Scientist: The target is a DUF2007 domain-containing protein from Bacteroidota: MEKSDLRLLISIDDRVIAGDIQSLLEESEIYTILSSDNPASSVLGTYGFNSTESIDVMINEDDYKRAVEILSDSPYNELVSNV

The starting nanobody, numbered sequentially like the target, is: QVQLQESGGGLVAAGGSLRLSCAASGNISGIILMGWYRQAPGKERELVASIGSYGGTYYADSVKGRFTISRDNAKNTVYLAMASLKPEDTAVYYCAALTISGLLSPSRRRGEMDYWGQGTQVTVSS

Predicted structure:
């Protein structure tokens, strides 16, 4: 699978949730790649440091519409209601 | 209005095995993640393992290869199979659940869970 065919489906600030979404999509034979986006710059939060890790759920462009439909029919529906 | 009920704790010799269960009831349709935390005396509560609705899992490094989290959707129950137990695994084990509403809350901190069980004691004798 070439990287140029991939599209961002959603970004999630929780590695376990991102993995659960990947599992859901792969049950329906949608290939997914999880890409970690650790910011190079420091962002100070309540506990003062790089407090956020964003995980990008990447899928093939050809699968995008079907992936959104699958998520819309799942407990994750609120994540894609305005994608 | 989610209730979590743990069971399966007890006393076991080092090297032994236990299986914890956590049954969820009430308004469970929004649950996306369930997990096990533990707290030993004088220590902070720590995440041990978690599982998403579709099988995404996490394990703390201290338990990888020894503990297995699993779920039975028909019973709304999550299990923690604990093998090769060590005295340092001695703690109160708590079941916890995260809902989609909790995940999307603007004030949520990473790892924060919405609902907690009462805890079950696991004691590993040497």
């Amino acid at each position: 699978m070439e990287k140029s065919d991939l599209r961002l489906l959603i970004s999630i600030d929780d590695r376990v949730i991102a993995g659960d979404i990947q599992s859901l999509l792969e049950e329906s034979e949608i290939y997914t790649i999880l890409s970690s986006d650790n910011p190079a710059s420091s962002v100070l939060g309540t506990y003062g440091f790089n407090s956020t890790e964003s995980i990008d759920v990447m899928i093939n462009e050809d699968d995008y519409k079907r992936a959104v439909e699958i998520l819309s029919d799942s407990p994750y529906n609120e994540l894609v209601s305005n994608v | 209005q989610v209730q979590l009920q743990e069971s399966g704790g007890g006393l076991v010799a080092a090297g032994g095995s236990l299986r914890l269960s956590c049954a969820a009831s009430g308004n469970i349709s929004g649950i996306i993640l369930m997990g096990w935390y533990r707290q030993a005396p004088g220590k902070e509560r720590e995440l041990v393992a978690s599982i998403g609705s579709y099988g995404g899992t996490y394990y703390a490094d201290s338990v990888k290869g020894r503990f297995t989290i699993s779920r039975d959707n028909a019973k709304n129950t999550v299990y923690l199979a604990m093998a090769s137990l060590k005295p340092e695994d001695t703690a109160v084990y708590y079941c916890a659940a995260l809902t989609i509403s909790g995940l999307l809350s603007p004030s949520r901190r990473r790892g924060e869970m919405d609902y907690w069980g009462q805890g079950t004691q696991v004691t590993v004798s040497s």

Colleague: All the structures and binding changes here are computational predictions, not measurements.

Scientist: Is binding enhanced by G52->N + G56->Y + L103->F?

Colleague: No, it is predicted to be greatly diminished. In the template, our best design so far, CDR2's G52 lies near target D20 and G56 hydrogen-bonds to it through the backbone, while CDR3's L103 grazes target I17. The mutant has no reliable placement, so crowding near D20 is only a guess.

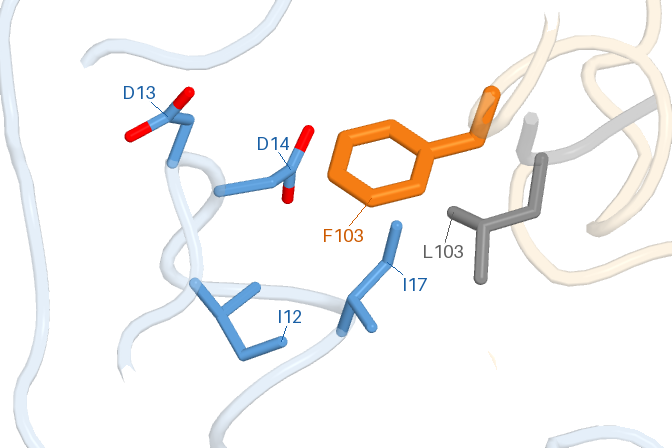
L103->F beside target I12, D13, D14 and I17, with the old side chain gray, the new one orange and the target blue. These views use one predicted model apiece and draw its polar contacts as dashes; some don't hold up in repeat predictions, and the text doesn't count them.

Scientist: Would I100->L + L104->S + R110->I compromise the hold?

Colleague: Yes, the modelled hold weakens. In CDR3, I100 and L104 rest against target E78 and L79, and R110 hydrogen-bonds to the backbone of target S51. Serine offers less nonpolar surface, but without a dependable pose the cause stays open.

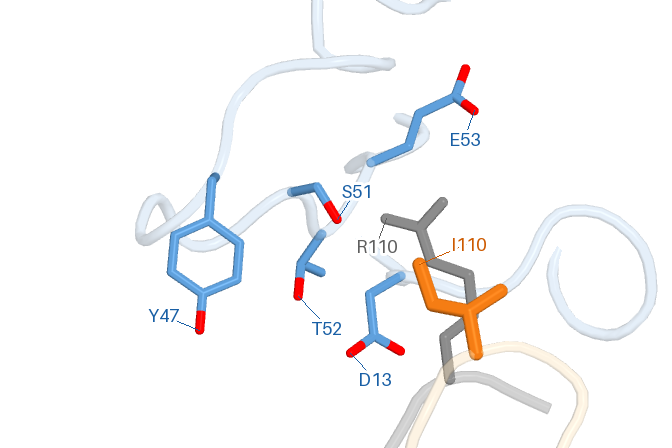
R110->I near target S51, T52 and E53.

Scientist: Is L103->P + R110->K bad news for binding?

Colleague: Yes, the prediction is worse, and the pose uncertain. Lysine keeps the charge of R110, which lies along target T52 and E53. Proline may distort CDR3 near target I17, though the effects cannot be separated.

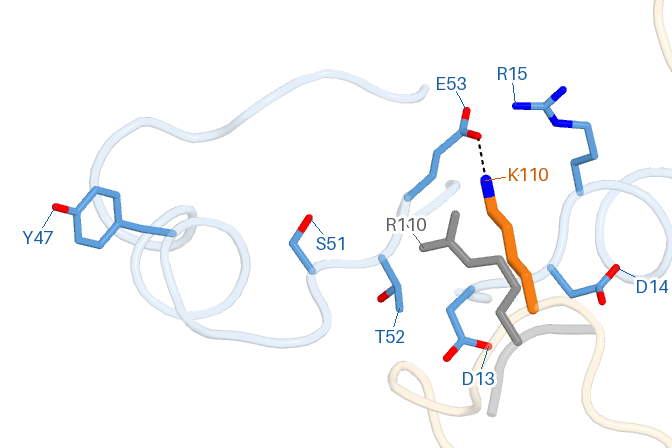
R110->K near target Y47, S51, T52 and E53.

Scientist: Does I32->T + Y54->N + R108->E strengthen the hold?

Colleague: No, predicted binding gets much weaker, with no convincing pose. CDR1's I32 and CDR2's Y54 both lean on target Y76, and polar replacements probably cover it poorly. Glutamate also puts a like charge where CDR3's R108 forms a salt bridge with target D14.

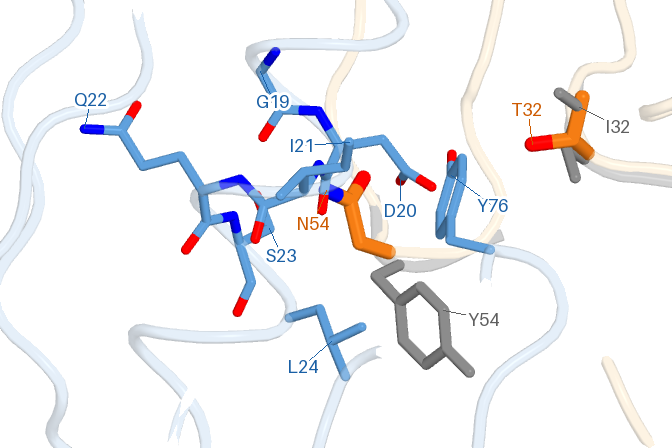
Y54->N and I32->T, laid onto the template's pose, near target D20, L24 and Y76.

Scientist: How does G56->H + R110->G affect recognition?

Colleague: Predicted recognition improves, making this the template. H56 keeps the backbone bond to target D20 and adds a ring against V16, G19 and D20. G110 gives up arginine's contacts, while binder I32 gains target P75. The added packing plausibly helps, but the changes come together.

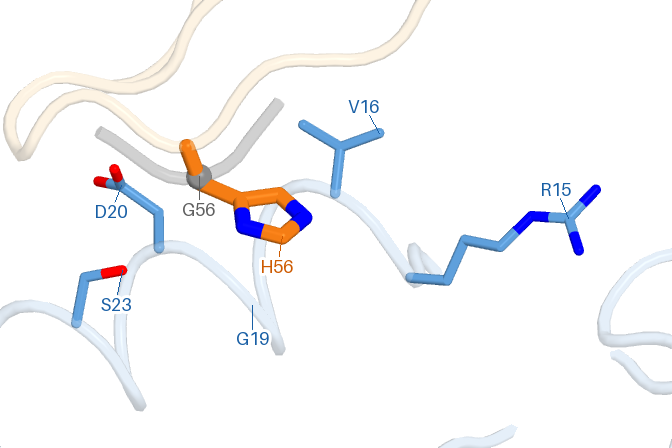
G56->H against target V16, G19 and D20.

Scientist: Is binding preserved with S53->A + S101->H + E112->S?

Colleague: Preserved and improved, the model says, so these carry forward. CDR2's A53 retains serine's backbone bond to target D20. In CDR3, H101 hydrogen-bonds to target E78, which serine only brushed. Position 112 has no lasting contact either way, though losing an acid may suit this acidic target.

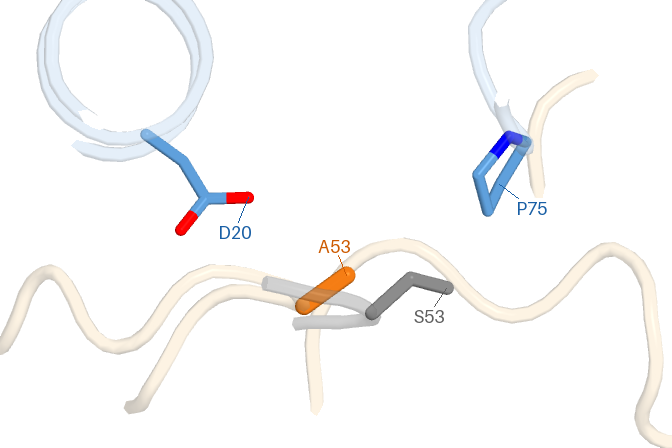
S53->A near target D20 and P75.

Scientist: Does G52->S + A53->N + Y58->R enhance binding?

Colleague: No, computed binding is greatly diminished and the pose unresolved. Larger residues at 52 and 53 may crowd CDR2 against target D20, and arginine replaces a ring resting on target V16.

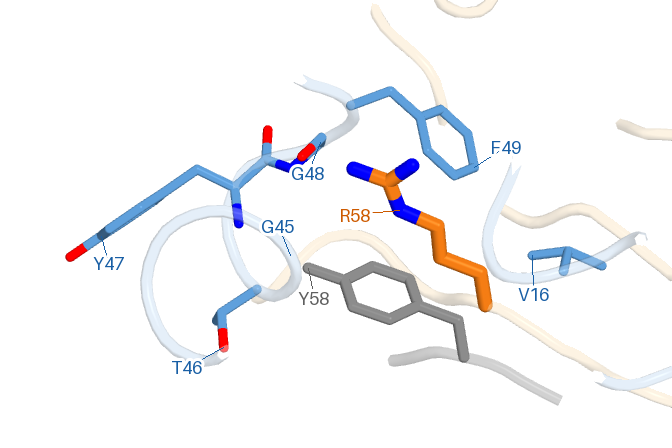
Y58->R near target V16, T46 and Y47.

Scientist: Would Y54->F + I100->L compromise the hold?

Colleague: Yes, the predicted hold loosens. F54 still meets target D20, L24, P75 and Y76, and L100 still meets Y76, E78 and L79. Elsewhere, binder L98 loses target I17, but the contacts do not clearly explain the decline.

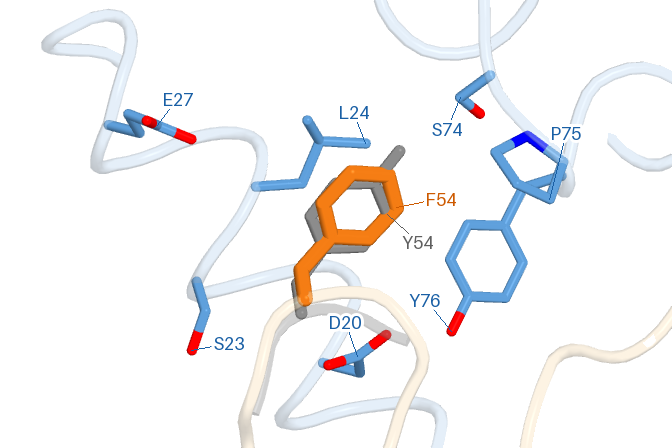
Y54->F among target D20, L24, P75 and Y76.

Scientist: Is G52->K + Y58->D bad news?

Colleague: Yes, very bad in the prediction, with no trustworthy pose. Aspartate is a poor partner for the nonpolar target V16. Every replacement of binder G52 so far accompanies a large loss, suggesting little room beside target D20, although none comes alone.

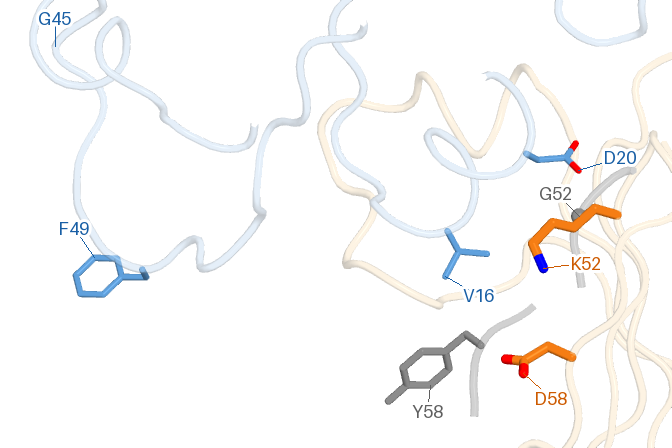
G52->K and Y58->D near target V16 and D20.

Scientist: Does I31->L + G111->S strengthen the hold?

Colleague: No, predicted binding stays roughly where it is, and the template stands. CDR1's position 31 only skims target P75 with either residue. CDR3's S111 gains contact with target F49, without evident benefit.

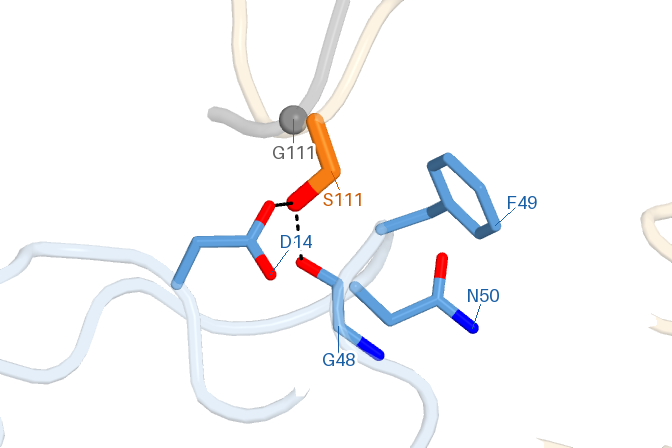
G111->S near target G48, F49 and N50.

Scientist: What does G55->E + L103->I do to recognition?

Colleague: Modelled recognition suffers. CDR2's E55 keeps the backbone bond to target D20 but brings a negative charge near it, which may repel. I103 shifts from target I17 to I12, and binder L98 also loses I17, leaving that nonpolar side chain less covered.

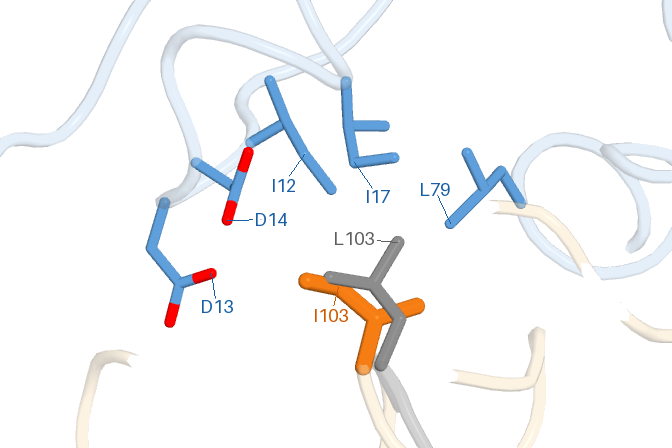
L103->I near target I12, I17 and L79.

Scientist: Is binding preserved with L33->D + Y54->F + G55->V?

Colleague: No, it is predicted to be reduced. CDR1's L33 covers target V16 and I17, whereas the shorter, charged aspartate reaches only I17, a plausible cost. F54 adds target S74, and both F54 and V55 retain their backbone bonds to D20.

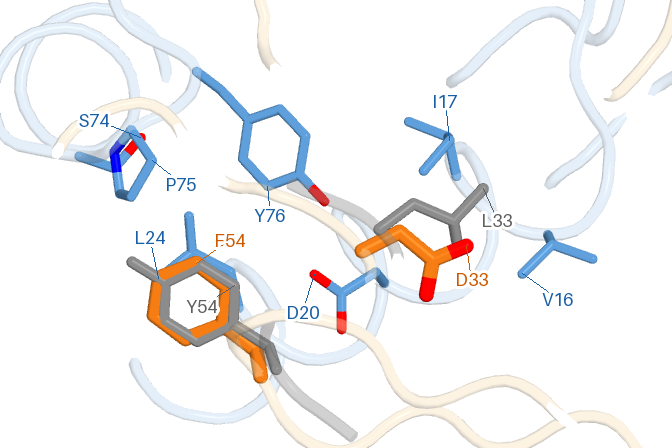
Y54->F and L33->D near target V16, I17, D20 and Y76.

Scientist: Is binding enhanced by G55->V + L104->F + G111->L?

Colleague: No, the model has it sharply diminished. V55 still bonds to target D20, F104 takes over leucine's contacts with target E78 and L79, and L111 merely grazes target D14. Added bulk could strain the loops, but the contacts leave the drop unexplained.

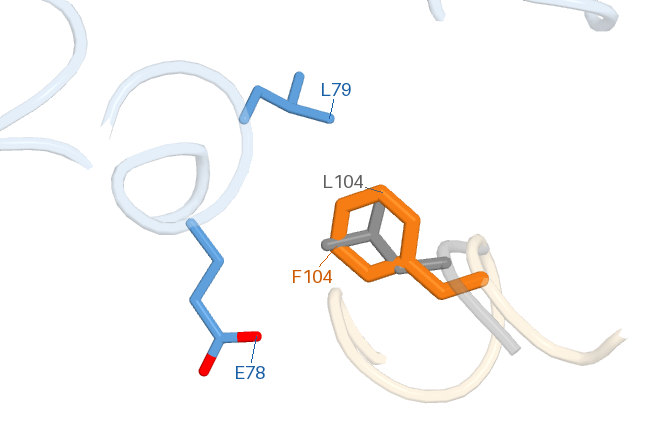
L104->F beside target E78 and L79.

Scientist: Would I32->S + Y54->I + R108->K compromise the hold?

Colleague: Yes, severely, by prediction. S32 largely withdraws from target I17, P75 and Y76, and K108 loses arginine's salt bridges to target D13 and D14. I54 keeps tyrosine's partners. Binder A53 gains target P75 and Y76, and binder R109 pairs with D13, but binder L98 and L104 lose contacts. Thinner nonpolar packing probably contributes.

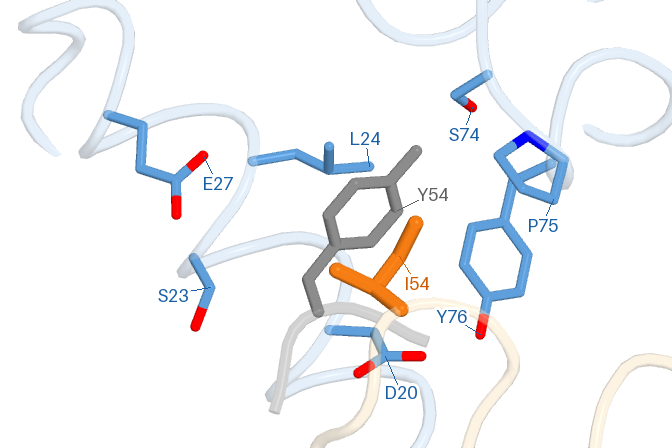
Y54->I among target D20, L24, P75 and Y76.

Scientist: Is S29->T + L33->K bad news?

Colleague: Neither good nor bad in the model, so the template stays. CDR1's position 29 remains at the fringe of target P75. K33 keeps leucine's contacts with target V16 and I17, presumably through its long carbon chain, and adds a salt bridge to D14.

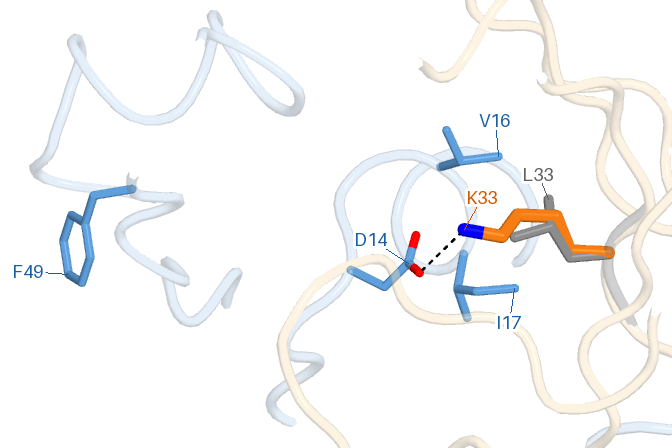
L33->K near target D14, V16 and I17.

Scientist: Does H56->G + G110->I strengthen the hold?

Colleague: No, computed binding gets far weaker. G56 retains the backbone bond to target D20 but loses the ring's packing on V16, G19 and D20. I110 adds only glancing contact with target D13 and S51. This fits a useful role for histidine, though isoleucine may also hurt.

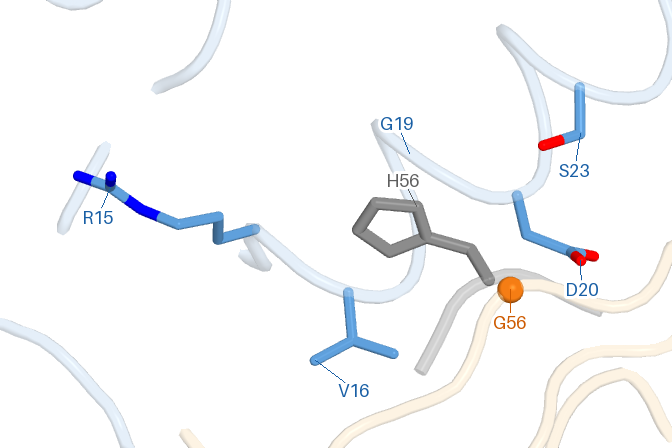
H56->G near target V16, G19 and D20.

Scientist: How does R108->Y + R109->H affect recognition?

Colleague: Predicted recognition improves, and this becomes the template. Y108 trades salt bridges with target D13 and D14 for a hydrogen bond and packing against D14. Position 109 stays unengaged. Binder L47, in the framework, and Y58 now meet target Y47, while binder L103 takes over target L79 from L104. The broader packing may outweigh the lost charge pairing.

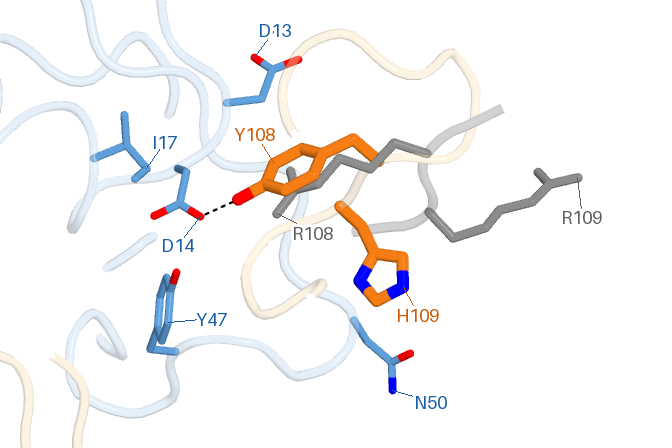
R108->Y and R109->H near target D13, D14 and Y47.

Scientist: Is binding preserved with I32->V + H56->P?

Colleague: No, the model shows it reduced. V32 keeps isoleucine's partners. P56 loses target V16 and, having no backbone NH, the bond to D20. Binder G55 loses its D20 bond too, and binder Y58 leaves V16. Binder I100 and L104 gain target E78 and L79 respectively, apparently too little to offset the disruption in CDR2.

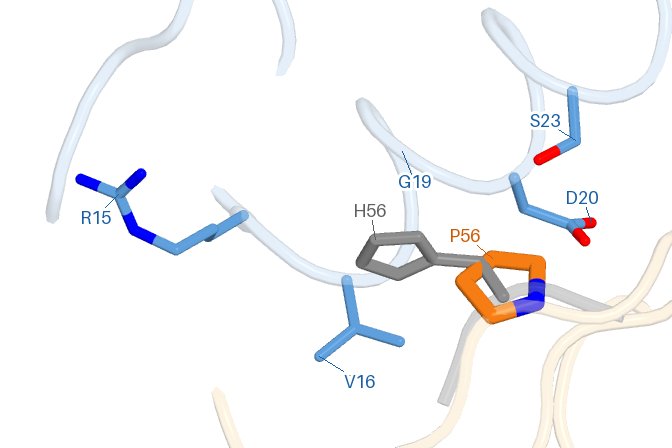
H56->P near target V16, G19 and D20.

Scientist: Which design is best overall?

Colleague: The one carrying S53->A + G56->H + S101->H + R108->Y + R109->H + R110->G + E112->S. It is predicted to bind far better than the start, with moderate confidence in its interface: QVQLQESGGGLVAAGGSLRLSCAASGNISGIILMGWYRQAPGKERELVASIGAYGHTYYADSVKGRFTISRDNAKNTVYLAMASLKPEDTAVYYCAALTIHGLLSPSYHGGSMDYWGQGTQVTVSS

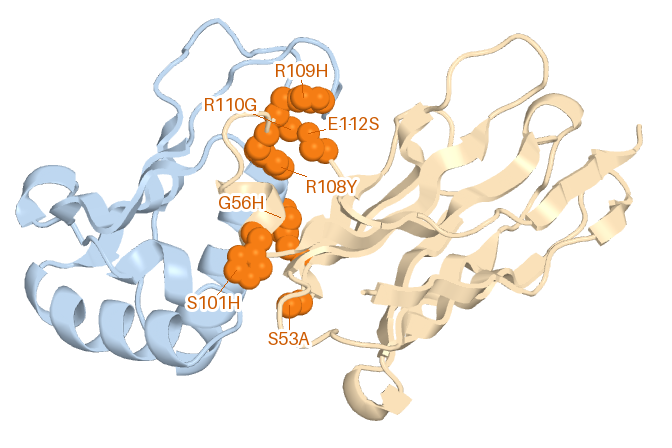
The final complex, with the target pale blue, the binder pale orange and the changed side chains as orange spheres.

Scientist: What does this target want from a binder?

Colleague: The predictions favor a CDR2 whose backbone at 53 through 56 hydrogen-bonds to target D20, with small residues at 52, 53 and 55. Around that anchor they favor rings: binder Y54 against target L24, P75 and Y76, H56 over V16 and G19, and Y58 against V16 and Y47.

They also favor nonpolar side chains at binder 32, 98, 100, 103 and 104, covering the target surface from I17 to L79, and leucine or lysine at 33. Near target D14, binder Y108 can serve without a positive charge. The H101 bond to target E78 does not persist in the final model, so it looks less central.

The predictions discourage proline at binder 56, small polar residues at 32, and acids at 33, 55, 58 or 108. Since every mutant combines changes, these preferences remain inferences.